# Design review: a minibinder against an HTH arsR-type protein

The target was an HTH arsR-type domain-containing protein from Thermoprotei.

Target sequence: MSDDIYEALSSLDPVLRHPTRFAIITLLIVSGPQTEGDISKKLRISGGPLSTHIKRLVEAGYVEAKKYPTLRGPRTYIIVTEKGVKAYHEYVSLLERIVDKARRAREKEEKK

Starting binder sequence: NEEEEKKAIAVIILGLINSDSKLEQAFGIVMGAYEFDDPDEFEELTKEYREMSKEEQKKDALEQIEAIKNGKYDDEDAKEIAKAAEAIIKLDQ

A model of the two together, with the target as the first chain:
């Protein structure tokens, strides 16, 4: 039981484990495509650190930059990929399992 | 002040994990896994808060988010994460 918790923790996605990168991908999943400026304003992250986080997400294949036509001309948007959506849901599912295992372990201790 | 900061972070995590919002719950779990290697430490730091109502826990979490955001602990990583937590909360409104 406790070994399963440690194994689950060791399998955490190093890209998504950072709360800021998790928040970025969450925003993209919930709100759809966003420019880097949109993300910066919504998460209140300065441009340098944000660019580094986005680079990490791009390198993992979880997001990509695409040009889309708009009423104000072409704009570059950050968009979650199919791989990114899958990684996000697997990560959330794994975290839920870890929390559930910890709760069950605590309940067993209390019933001794 | 590092012990005080760790408790403030734990209070934020507790308020998010117990939120009715699935997004807040998920972010709180991510924060917890990032900030705490030892679940017993988290449980001990939140011992007095766990019996509070969800509304009281959320209020306390918001107060700690504001404090960290404004530089109470002089910790730039914590500031960034607190701002992200605030943004997640606003997404659900």
């Amino acid at each position: 039981m406790s070994d399963d918790i440690y194994e689950a923790l060791s399998s955490l996605d190093p890209v998504l484990r950072h709360p800021t990168r998790f928040a970025i991908i969450t925003l993209l999943i919930v709100s759809g495509p966003q420019t880097e400026g949109d993300i910066s304003k919504k998460l209140r992250i300065s441009g340098g650190p944000l660019s580094t986080h986005i680079k990490r997400l791009v390198e993992a294949g979880y997001v990509e930059a695409k040009k889309y036509p708009t009423l104000r001309g072409p704009r570059t948007y950050i968009i979650v990929t199919e791989k990114g959506v899958k990684a996000y849901h697997e990560y959330v599912s794994l975290l839920e399992r870890i929390v559930d295992k910890a709760r069950r372990a605590r309940e067993k201790e209390e019933k001794k | 002040n590092e012990e005080e900061e760790k408790k403030a972070i734990a209070v934020i995590i507790l308020g998010l994990i117990n939120s009715d919002s699935k997004l807040e719950q998920a972010f709180g779990i991510v924060m917890g896994a990032y900030e705490f290697d030892d679940p017993d430490e988290f449980e001990e730091l939140t011992k007095e808060y766990r019996e509070m109502s969800k509304e009281e826990q959320k209020k306390d979490a918001l107060e700690q988010i504001e404090a960290i955001k404004n530089g109470k602990y002089d910790d730039e990583d914590a500031k960034e994460i607190a701002k992200a937590a605030e943004a997640i909360i606003k997404l659900d409104q």

All structures and effects described here were computed, not measured experimentally.

## K83->E

The first candidate reversed the charge of binder K83, which lay against target R44 from helix 5. The edit was predicted to weaken binding greatly, so the starting design remained the reference, the best design so far. The candidate could not be placed reliably on the target. Glutamate beside arginine would seem favorable, and the contacts did not explain the loss.

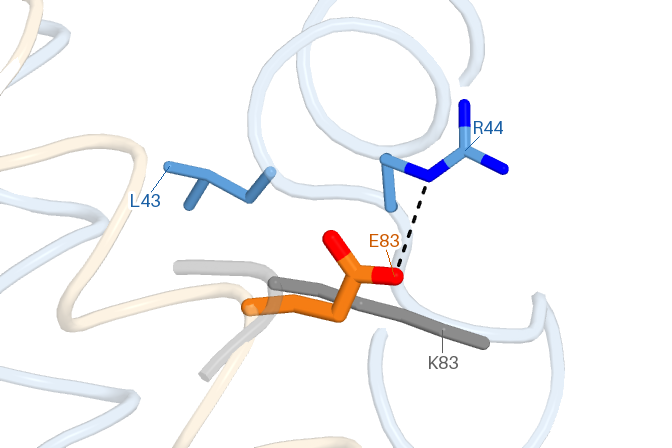
K83->E beside target L43 and R44, with the old side chain gray, the new one orange and target residues blue. Only one of the repeated predictions is pictured each time, with dashes for its possible hydrogen bonds; the text goes by what most predictions agree on, which may be fewer bonds.

## G32->L and Q64->N

Neither binder G32 in helix 2 nor Q64 in helix 4 touched the target consistently. With both replaced, the modelled interaction got stronger, and this candidate became the reference. The new residues made no lasting contact either. Leucine may have steadied helix 2 better than flexible glycine, but the edits were never separated.

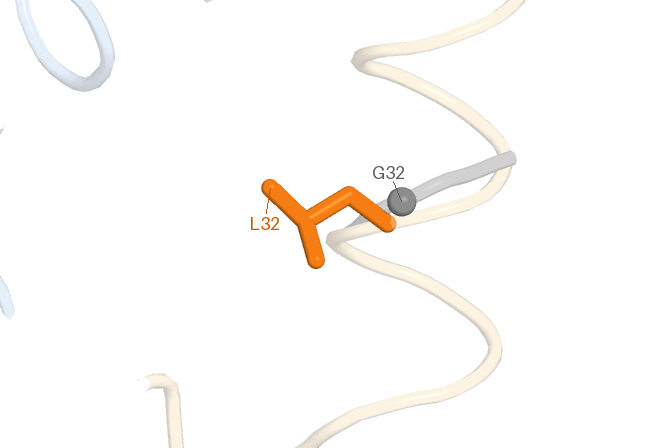
G32->L, with no target residue near enough to be drawn.

## A33->P and L91->Q

Binder A33 in helix 2 made a backbone hydrogen bond to target R17, while binder L91 in helix 5 rested on target L27. The pair of edits was expected to reduce affinity sharply and was dropped. No dependable bound arrangement emerged. Proline could have distorted the helix, and glutamine could have spoiled a hydrophobic contact.

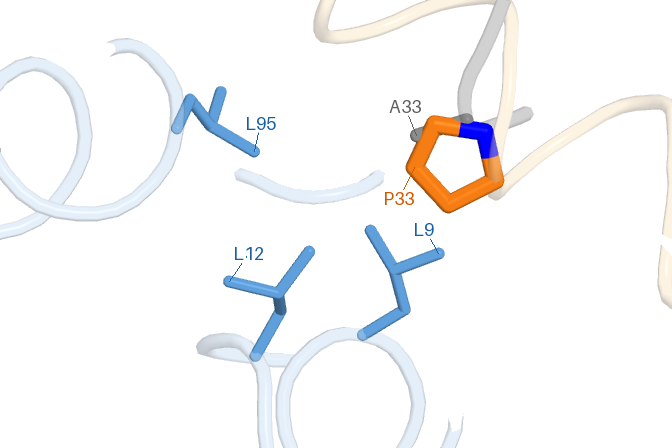
A33->P with target L9, L12 and L95.

## F27->V

The ring of binder F27, in helix 2, lay against target P19 and F22. Valine made the modelled interaction far weaker, and the reference stood. The binder's position became uncertain, probably because a short, branched side chain could not cover the surface that the ring had.

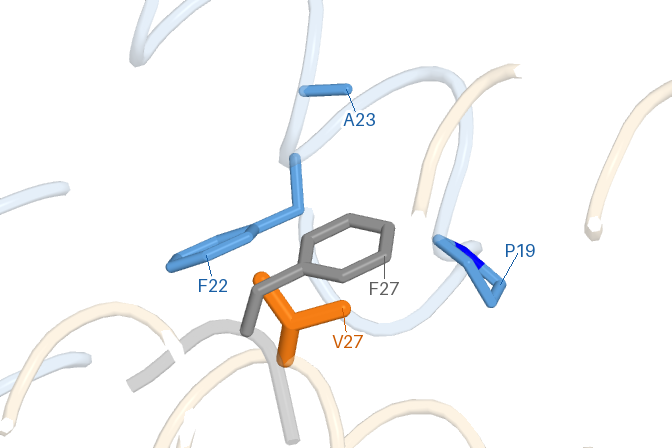
F27->V beside target P19, F22 and A23.

## I29->V and I88->E

Binder I29 in helix 2 touched target L95 and V99, and binder I88 in helix 5 touched target A23 and T26. Together the edits were predicted to weaken binding, and neither was kept. Both positions retained their partners, and V29 also reached target I98. Placing a carboxylate on a largely nonpolar patch was a plausible cost, although valine may have contributed.

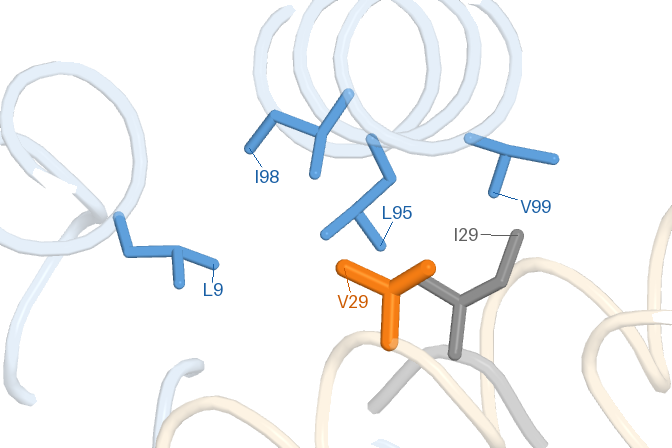
I29->V among target L9, L95, I98 and V99.

## I81->L and K83->E

In helix 5, binder I81 contacted target P19 and binder K83 contacted target R44. The edits left expected affinity about the same, so the reference was retained. Both contacts survived, and leucine seemed an adequate hydrophobic substitute. The earlier penalty for K83->E apparently depended on context, since this candidate also carried L32, N64 and L81.

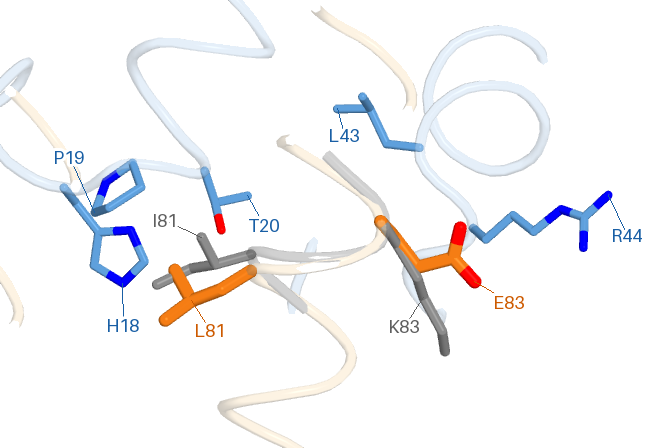
K83->E and I81->L with target H18, P19, T20, L43 and R44.

## I81->M and I88->V

This candidate changed binder I81, which met target P19, and binder I88, which spanned target A23 and T26. The modelled interaction got much weaker, and the pair was discarded. M81 still touched P19, but V88 reached only A23, and binder M31 lost its contact with target P19. Looser packing was a likely cause, though neither edit could be singled out.

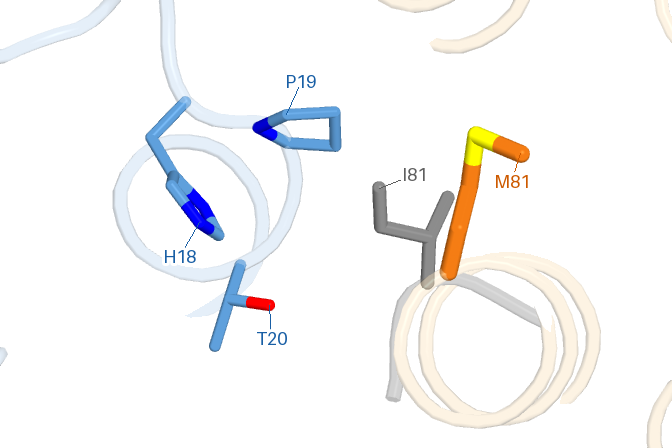
I81->M near target H18, P19 and T20.

## L23->E and V30->P

In helix 2, binder L23 touched target T26, while binder V30 nestled among target P19, F22, Y91 and L95. A large drop in predicted affinity ruled this candidate out. It had no well-defined placement on the target. A proline within the helix, a new charge at a nonpolar contact, or both could have been responsible.

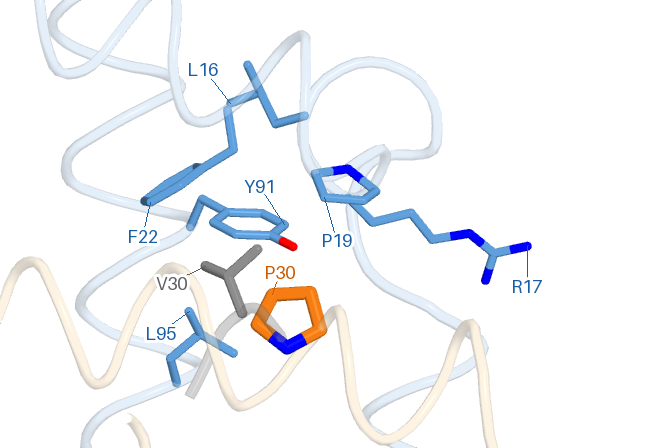
V30->P among target L16, R17, P19, F22, Y91 and L95.

## F27->R and K83->E

Binder F27 covered target P19 and F22, and binder K83 leaned on target R44. Replacing both was predicted to weaken binding severely, leaving the reference unchanged. No reliable complex was obtained. Loss of the ring would fit the F27->V result, but the mixed history of K83->E prevented a firm assignment.

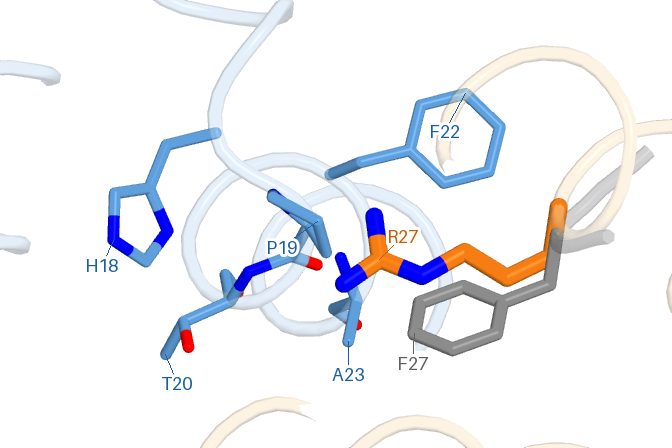
F27->R, overlaid on the reference's pose, with target H18, P19, T20, F22 and A23.

## M31->L and E80->H

Binder M31 in helix 2 touched target P19. Binder E80 in helix 5 hydrogen-bonded to target T20 and H53 and lay against T20 and I45. The two edits were expected to reduce affinity greatly and were rejected. The bound geometry was unresolved. Histidine may have been unable to replace the carboxylate's hydrogen bonds, though M31->L was not tested alone.

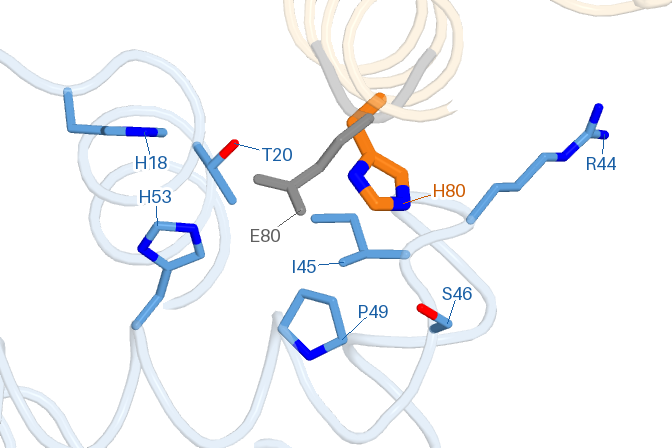
E80->H with nearby target residues including T20, I45, P49 and H53.

## D77->K

Binder D77 in helix 5 had no persistent partner on the target. With lysine there, the modelled interaction got weaker, so aspartate stayed. K77 made no steady contact either, leaving the result without a direct explanation. Longer-range electrostatics or helix stability may have mattered.

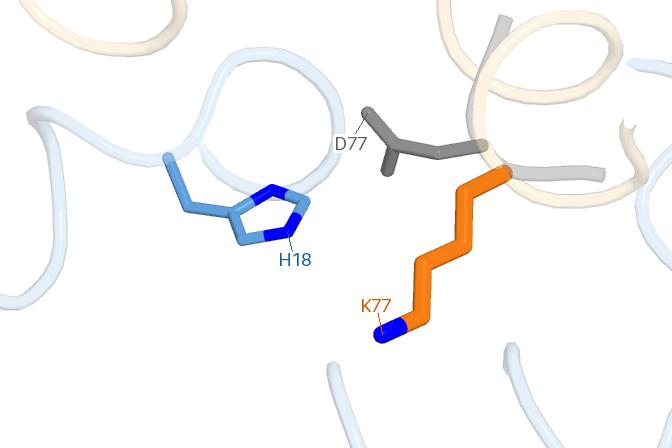
D77->K near target H18.

## Y34->F

This edit removed the hydroxyl from binder Y34, which sat in helix 2 against target H18 and P19. Predicted binding was essentially unchanged, and the edit was not adopted. Phenylalanine kept both contacts, suggesting that the ring did most of the work.

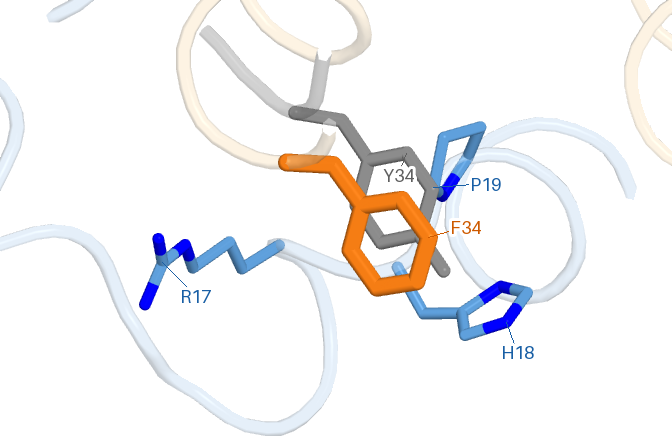
Y34->F beside target R17, H18 and P19.

## A87->S

The methyl group of binder A87, in helix 5, met target L43. Serine was expected to reduce affinity, and alanine was retained. S87 preserved the contact and added a hydrogen bond to the backbone of target K42. That bond perhaps failed to repay the cost of taking a hydroxyl out of water, or serine's lower helix propensity.

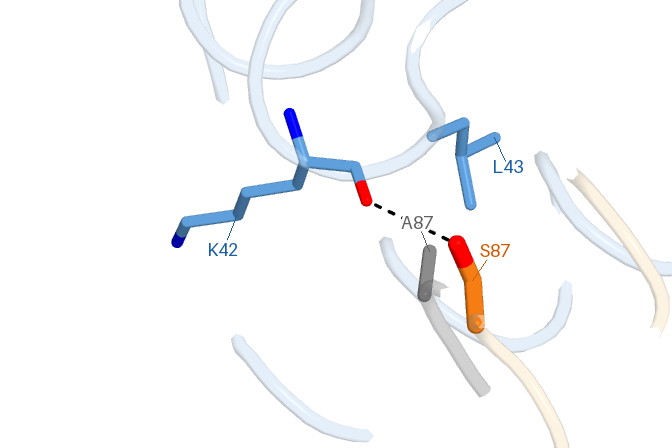
A87->S beside target K42 and L43.

## D77->Y and A87->E

Binder D77 lacked a regular target contact, whereas binder A87 rested on target L43. Changing both made the modelled interaction far weaker, and the reference held. The candidate found no convincing position. A large, charged residue at 87 may have fitted poorly, but D77->K had shown that position 77 could also matter.

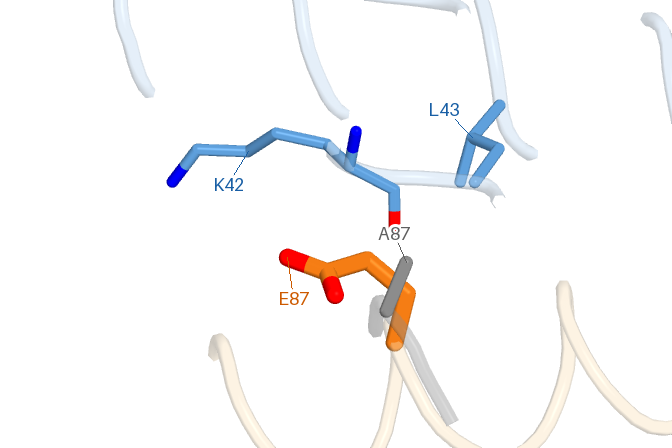
A87->E with target K42 and L43.

## I29->K and Y34->F

Binder I29 lay on target L95 and V99, and binder Y34 on target H18 and P19. This combination was predicted to weaken binding drastically and was set aside. Its placement was too uncertain to assign contacts. Because Y34->F alone had been neutral on the same reference, the likelier cause was lysine's charge facing a hydrophobic patch.

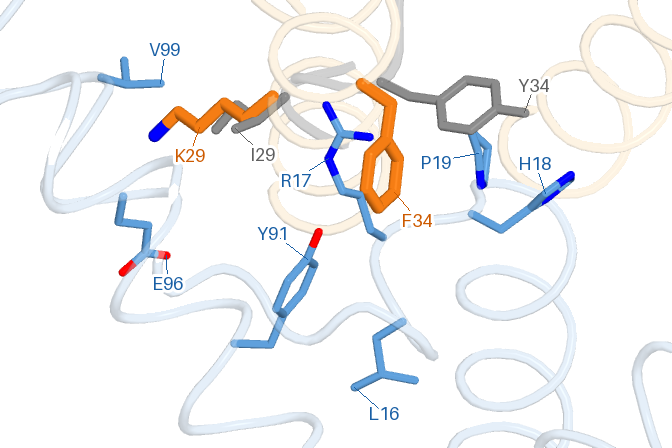
Y34->F and I29->K, overlaid on the reference's pose, with target residues including H18, P19, Y91, E96 and V99.

## P39->L

Binder P39, in helix 3, made no sustained contact with the target. Leucine was expected to enhance affinity greatly, and this candidate became the reference. L39 reached target A102, and binder A26 gained a contact with target F22. Meanwhile, binder L23 and M31 lost touch with target T26 and P19, respectively. Added hydrophobic surface and release of proline's backbone constraint may both have helped the binder settle differently.

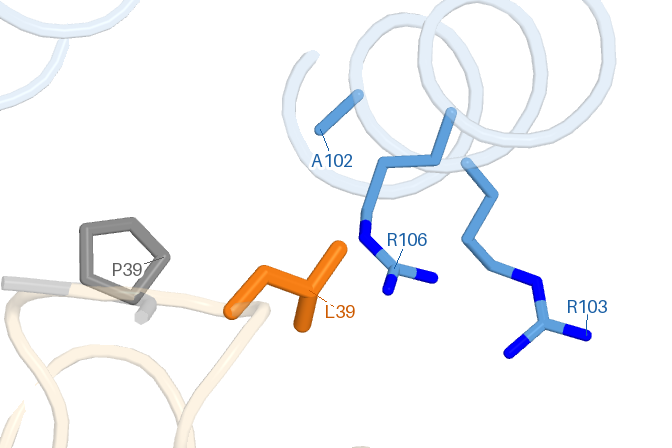
P39->L with target A102, R103 and R106.

## V30->T and K83->R

Binder V30 was surrounded by target P19, F22, Y91 and L95, while binder K83 lay along target R44. These edits were predicted to strengthen binding, and both entered the reference.

T30 touched target R17 and P19 and hydrogen-bonded to target Y91. R83 stayed against target R44 and hydrogen-bonded to its backbone, despite their like charges. Binder L23 now met target F22 and T26, and binder M31 regained target P19. Threonine plausibly supplied a polar partner while keeping valine's shape, and arginine offered more hydrogen-bond donors, but their contributions were not separated.

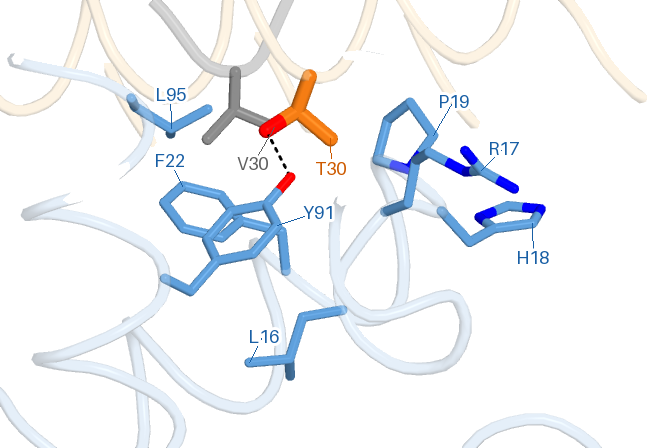
V30->T among target residues including R17, P19, F22, Y91 and L95.

## E24->L and D77->E

Neither binder E24 in helix 2 nor D77 in helix 5 engaged the target steadily. The modelled interaction stayed about as strong, and the edits were not carried forward. L24 still had no partner, and E77 only grazed target H18. Keeping the negative charge may explain why glutamate was tolerated at 77 when lysine was not.

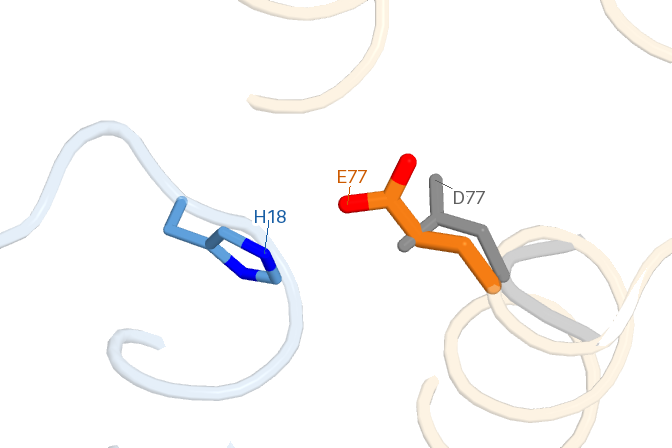
D77->E near target H18.

## The design with G32->L, Q64->N, P39->L, V30->T and K83->R

The best design overall was: NEEEEKKAIAVIILGLINSDSKLEQAFGITMLAYEFDDLDEFEELTKEYREMSKEEQKKDALENIEAIKNGKYDDEDAKEIARAAEAIIKLDQ

It was predicted to bind far more strongly than the starting design, with a confidently modelled interface. In this final model, binder L32 and A33 touched target L9, and binder Y34 hydrogen-bonded to target H18. Binder L39 lay against target I5, Y6 and L9 instead of A102, so its exact partners were uncertain.

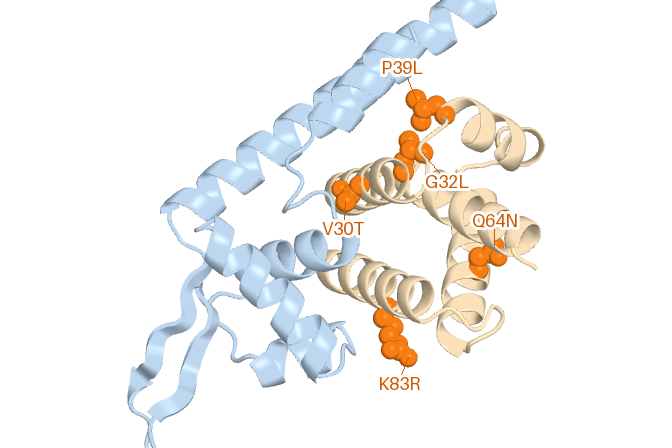
The final complex, with the target pale blue, the binder pale orange and side chains that differ from the start as orange spheres.

## What the predictions favored

Binder helices 2 and 5 carried most of the interface. On helix 2, the predictions favored an aromatic residue at 27 against target P19 and F22, a hydrophobic one at 29 against target L95 and V99, and tyrosine or phenylalanine at 34 beside target H18. Position 30 suited a small branched side chain, with threonine reaching target Y91. Leucine at 39 in helix 3 gave the only improvement traceable to a single edit, while L32 with N64 and T30 with R83 were supported as pairs.

On helix 5, the favored design placed glutamate at 80 by target T20 and H53, an aliphatic residue at 81 on target P19, and alanine at 87 against target L43. Binder I88 and L91 covered target A23, T26 and L27. Target R44 was held by a backbone hydrogen bond from binder R83 and a salt bridge from binder E86, which was never varied.

The predictions argued against shrinking binder F27 to valine, putting a polar group at 87 or reversing the charge at 77. Candidates with proline in helix 2 or new charges at nonpolar contacts also fared poorly, although that evidence came from combined edits.